Interviewer: The target is a bacterial GIY-YIG domain-containing protein: MNRAWIYIVLCSDGSYYVGSTTDLEQRINDHNSSRYEGYTSSRLPVKLLWSSEFSDIRYAFEYERKIKKWSRAKKEALMRGDYDLLHILSRSTAMKERRSV

The starting antibody Fv, numbered sequentially along each chain, is: VH: QVQLVESGGGVVRPGRSLRLSCAASGFTFRSYQMNWVRQAPGKGLEWVAYISQGSSTIYYRDSVKGRFTISRDDSKNTLYLQMNSLRTEDTAVYYCARAGVFQGLYGDKRFSLFVWGLGTTVTVSS VL: DIVMTQSPLSLSVTPGEPASISCRSSQSLLNNTVVSFLDWYLQKPGHSPQLLIYLDSIRESGVPDRFSGSGSGTEYTLKISRVEAEDVGVYYCMQSFQLPPTFGQGTKLEIK

Designer: All structures and binding changes here are computed predictions rather than measurements.

Interviewer: What does light-chain E60W do?

Designer: Predicted affinity falls sharply. This CDR-L2 glutamate forms a salt bridge with target R80, which neutral tryptophan cannot replace. That loss may be the cause, though the candidate has no reliable pose.

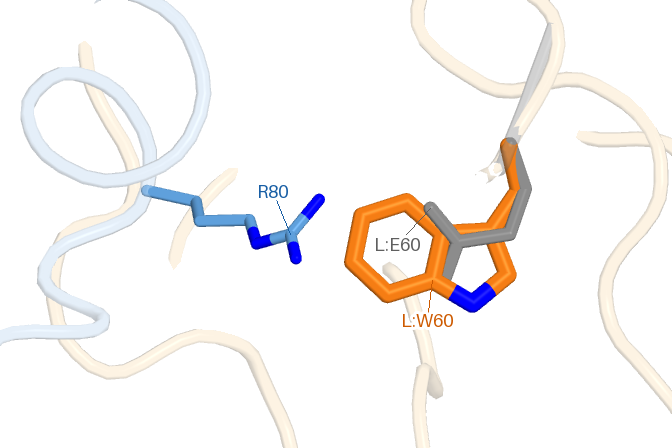
Light-chain E60W overlaid on the earlier pose near target R80, with the old side chain gray, the new one orange and the target blue. In every panel, a dashed line is a polar contact in that particular model; some don't hold up in repeat predictions, and the text doesn't count them.

Interviewer: And light-chain V35Y, in CDR-L1?

Designer: It is expected to hurt badly. Valine rests against target K47 and L49, where tyrosine may be too bulky, but the new arrangement is uncertain.

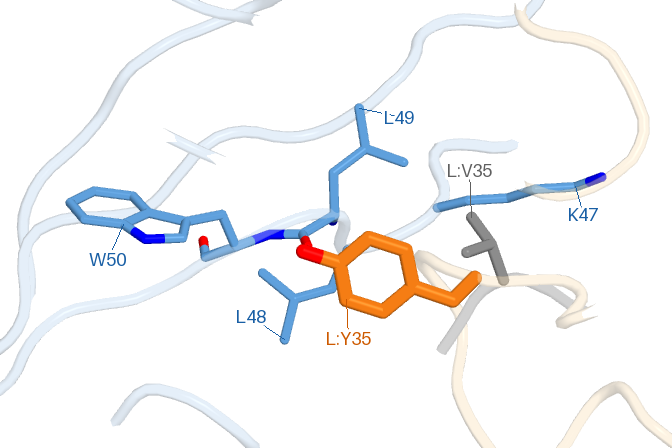
Light-chain V35Y overlaid on the earlier pose, with target K47 through W50.

Interviewer: What about heavy-chain G104I, in CDR-H3?

Designer: Predicted affinity rises, making this the best design so far. Glycine only grazes target S51, whereas isoleucine packs against target L48 and L49, probably burying hydrophobic surface on that strand. Heavy-chain Q103 and Y32 also gain hydrogen bonds to the backbones of target S51 and Y83, respectively.

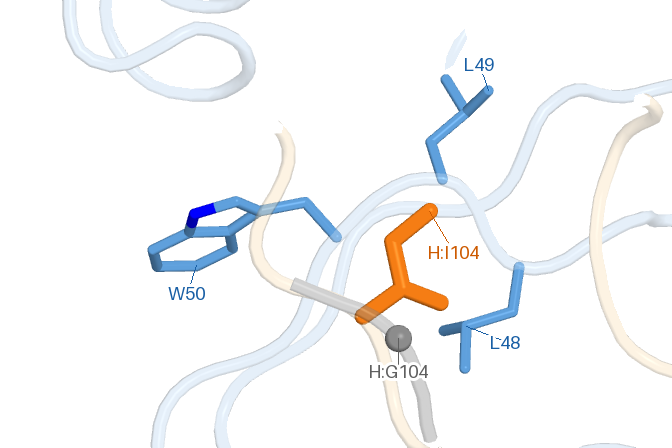
Heavy-chain G104I with target L48, L49 and W50.

Interviewer: Building on that, how does heavy-chain V101Y fare?

Designer: It is predicted to bind far more weakly. Valine makes a backbone-to-backbone hydrogen bond with target R80. Tyrosine could in principle do likewise, and without a trustworthy pose the contacts leave the drop unexplained.

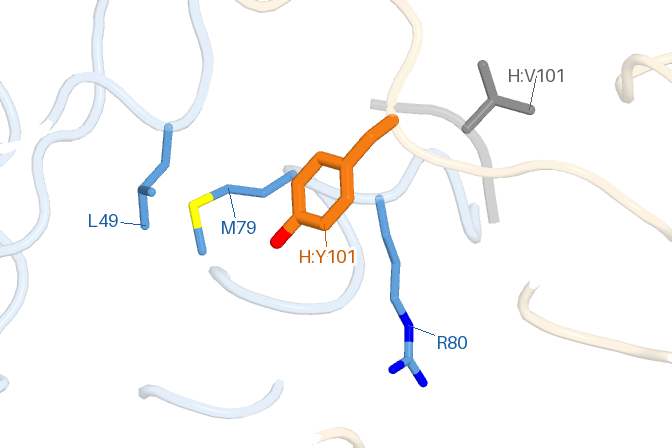
Heavy-chain V101Y with target L49, M79 and R80.

Interviewer: And heavy-chain Y106R, further along CDR-H3?

Designer: It is expected to enhance affinity, and it is carried forward. In the best design so far, the tyrosine has no stable contact. Arginine just reaches target E53, while light-chain I58 loses its packing against target L49. Charge attraction may contribute, but the contact is slight.

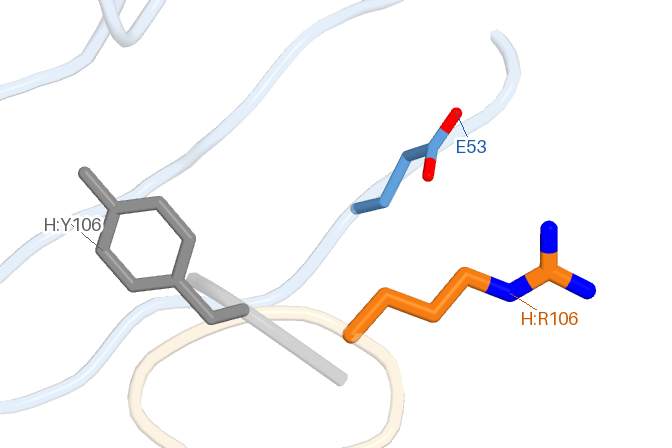
Heavy-chain Y106R near target E53, with the old binder overlaid on the new pose.

Interviewer: What happens with heavy-chain T28Y plus light-chain V35W?

Designer: Predicted affinity decreases steeply, and the candidate cannot be placed with confidence. The CDR-H1 threonine hydrogen-bonds to target D84, while the valine sits against target L10, K47 and L49 and bonds to the L48 backbone. Either large ring could disturb this fit.

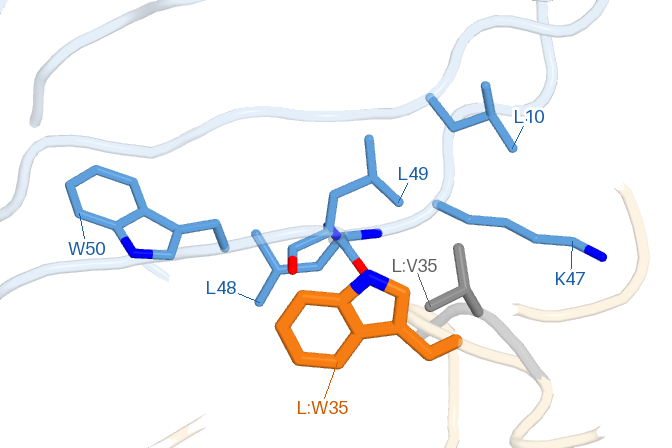
Light-chain V35W overlaid on the earlier pose, with target L10 and K47 through W50.

Interviewer: How about heavy-chain R98H with light-chain I58F?

Designer: The pair is expected to reduce affinity greatly. Histidine loses arginine's salt bridge to target D82, and heavy-chain Y32 loses its hydrogen bond there too. Phenylalanine turns isoleucine's glancing contacts into packing against target L10, Y16 and L49. The polar losses may outweigh that, though neither mutation is isolated.

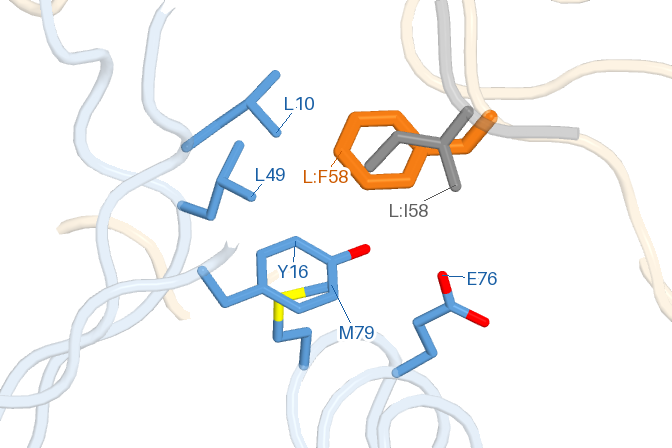
Light-chain I58F with target L10, Y16, L49, E76 and M79.

Interviewer: What does heavy-chain I104W do?

Designer: Predicted affinity falls a long way. Tryptophan contacts target L48 and W50, but gives up isoleucine's packing against target L49 and its backbone hydrogen bonds with S51. Light-chain contacts shift too, suggesting that the ring is too large to sit neatly along the strand.

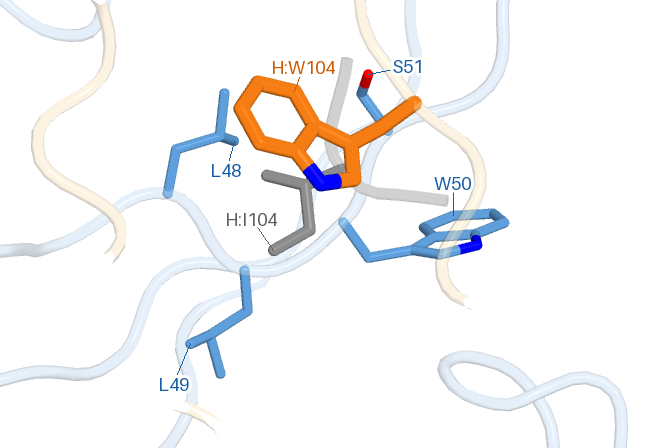
Heavy-chain I104W with target L48 through S51.

Interviewer: And light-chain V35M?

Designer: This candidate is predicted to bind much more weakly. Valine's fit against target L10, K47 and L49 gives way to an uncertain pose. Taken with the tyrosine and tryptophan candidates, this suggests room for only a compact side chain.

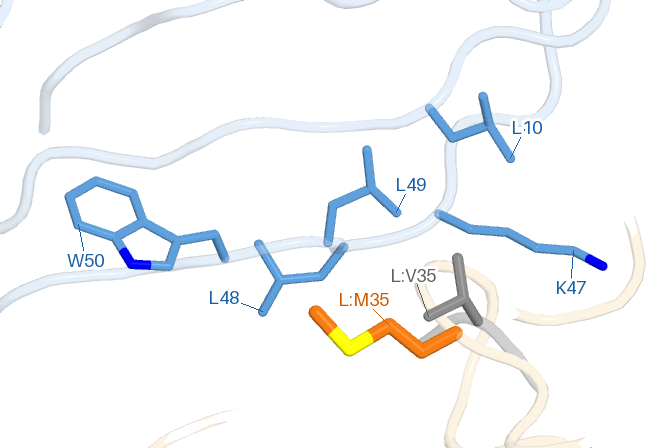
Light-chain V35M overlaid on the earlier pose, with target L10 and K47 through W50.

Interviewer: In the same loop, what about light-chain T33Y and V34G together?

Designer: Predicted affinity increases, so both join the best design so far. Tyrosine keeps threonine's contact with target I28 and trades a backbone hydrogen bond with target L48 for packing against it. Position 34 stays peripheral, while light-chain V35 loses contacts with target L10, K47 and L48. The ring may cover hydrophobic surface while glycine lets the loop adjust, but their contributions cannot be separated.

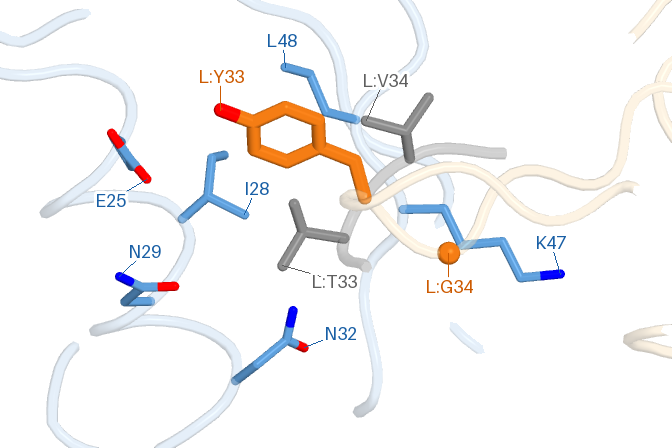
Light-chain T33Y and V34G with target E25, I28, N29, N32, K47 and L48.

Interviewer: How does heavy-chain I104T with light-chain Y54E fare?

Designer: It is expected to hurt severely, and no dependable pose emerges. Threonine offers target L48 and L49 less hydrophobic surface than isoleucine. The framework tyrosine brushes target E76 and R80, so glutamate there might be repelled by E76. Either mutation could be responsible.

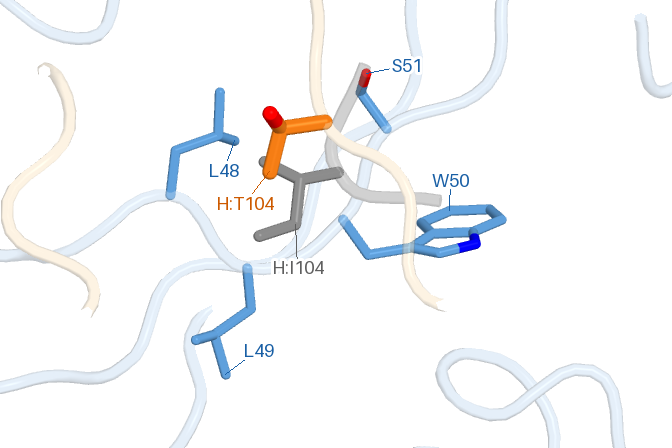
Heavy-chain I104T with target L48 through S51.

Interviewer: What about light-chain Y33K?

Designer: Predicted affinity decreases sharply. Lysine gains a salt bridge with target E25 and still touches L48, but loses tyrosine's packing against target I28. Covering that helix residue appears to matter more than pairing charges.

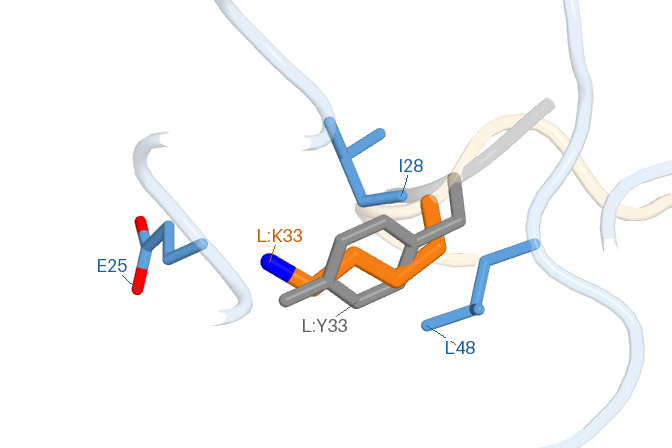
Light-chain Y33K with target E25, I28 and L48.

Interviewer: And heavy-chain G100Q, in CDR-H3?

Designer: It is expected to reduce affinity. Glycine hardly meets target R80, whereas glutamine bonds to its backbone and packs against it and target D82. However, heavy-chain V101 loses its backbone bond to R80, and heavy-chain Y32 its packing against D82. The new contacts seem to displace more useful ones.

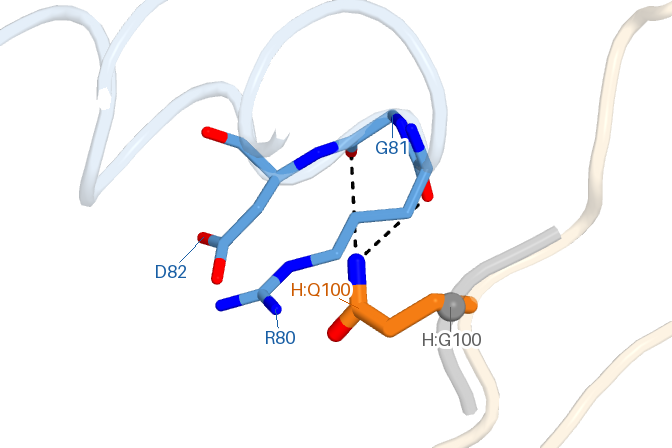
Heavy-chain G100Q with target R80, G81 and D82.

Interviewer: What comes of heavy-chain V101I with light-chain S57R?

Designer: The candidate is predicted to bind more weakly. Isoleucine preserves the backbone bond to target R80. Arginine packs against target L10, which serine only skims, but brings positive charge close to target K47. Repulsion is plausible, although K47 gains bonds to light-chain G34 and D56, and the isoleucine could also contribute.

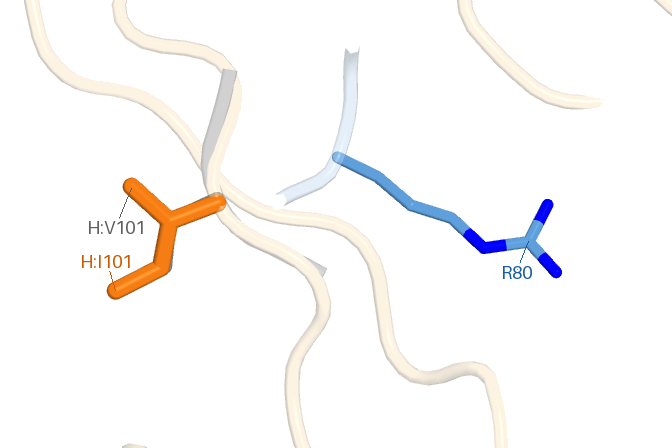
Heavy-chain V101I with target R80.

Interviewer: And heavy-chain Q103K?

Designer: Predicted affinity is essentially unchanged, so glutamine stays. Lysine loses the backbone hydrogen bond with target S51 and only lightly touches target W50, S51 and M79. The contacts do not explain why that loss is tolerated.

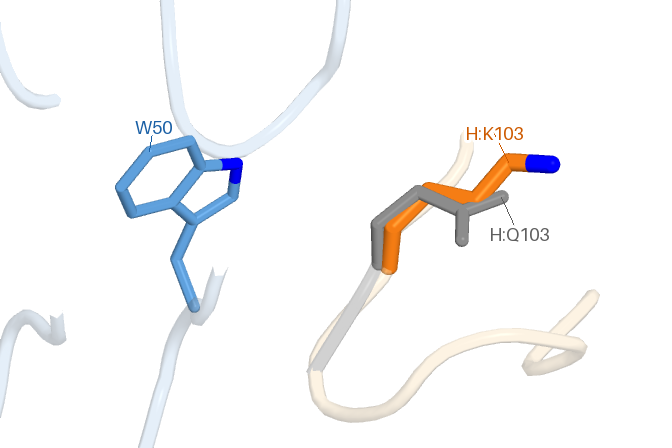
Heavy-chain Q103K with target W50.

Interviewer: Which design ranks highest overall?

Designer: The one carrying heavy-chain G104I and Y106R with light-chain T33Y and V34G, predicted to bind far more tightly than the start: VH: QVQLVESGGGVVRPGRSLRLSCAASGFTFRSYQMNWVRQAPGKGLEWVAYISQGSSTIYYRDSVKGRFTISRDDSKNTLYLQMNSLRTEDTAVYYCARAGVFQILRGDKRFSLFVWGLGTTVTVSS VL: DIVMTQSPLSLSVTPGEPASISCRSSQSLLNNYGVSFLDWYLQKPGHSPQLLIYLDSIRESGVPDRFSGSGSGTEYTLKISRVEAEDVGVYYCMQSFQLPPTFGQGTKLEIK

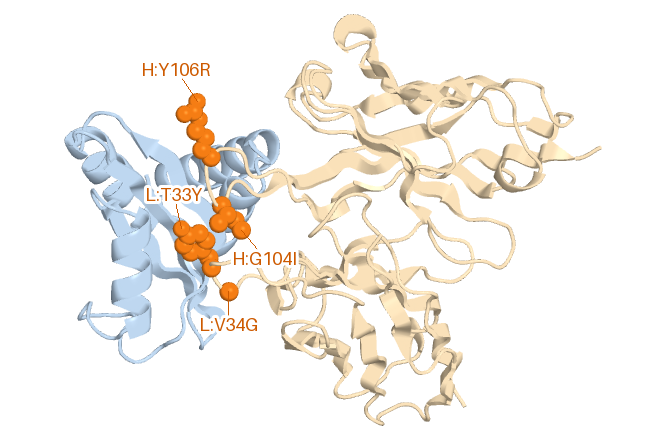
The final complex, with the target pale blue, the binder pale orange and side chains that differ from the start as orange spheres.

Interviewer: What does this target want from a binder?

Designer: The predictions favor well-sized hydrophobic side chains: isoleucine at heavy-chain 104 against target L48 and L49, and tyrosine at light-chain 33, alongside glycine at 34, over target I28 and L48. They also favor keeping a polar network, with heavy-chain T28, Y32 and R98 engaging target D82 and D84. Target R80 pairs with light-chain E60, bonds to the heavy-chain V101 backbone and lies against heavy-chain F102 and F114. Arginine is preferred to tyrosine at heavy-chain 106, near target E53.

They disfavor giving up the salt bridges to target R80 and D82, or adding bulk beyond valine at light-chain 35 and heavy-chain 101, glycine at heavy-chain 100 and isoleucine at heavy-chain 104. A new contact has to be weighed against those it displaces.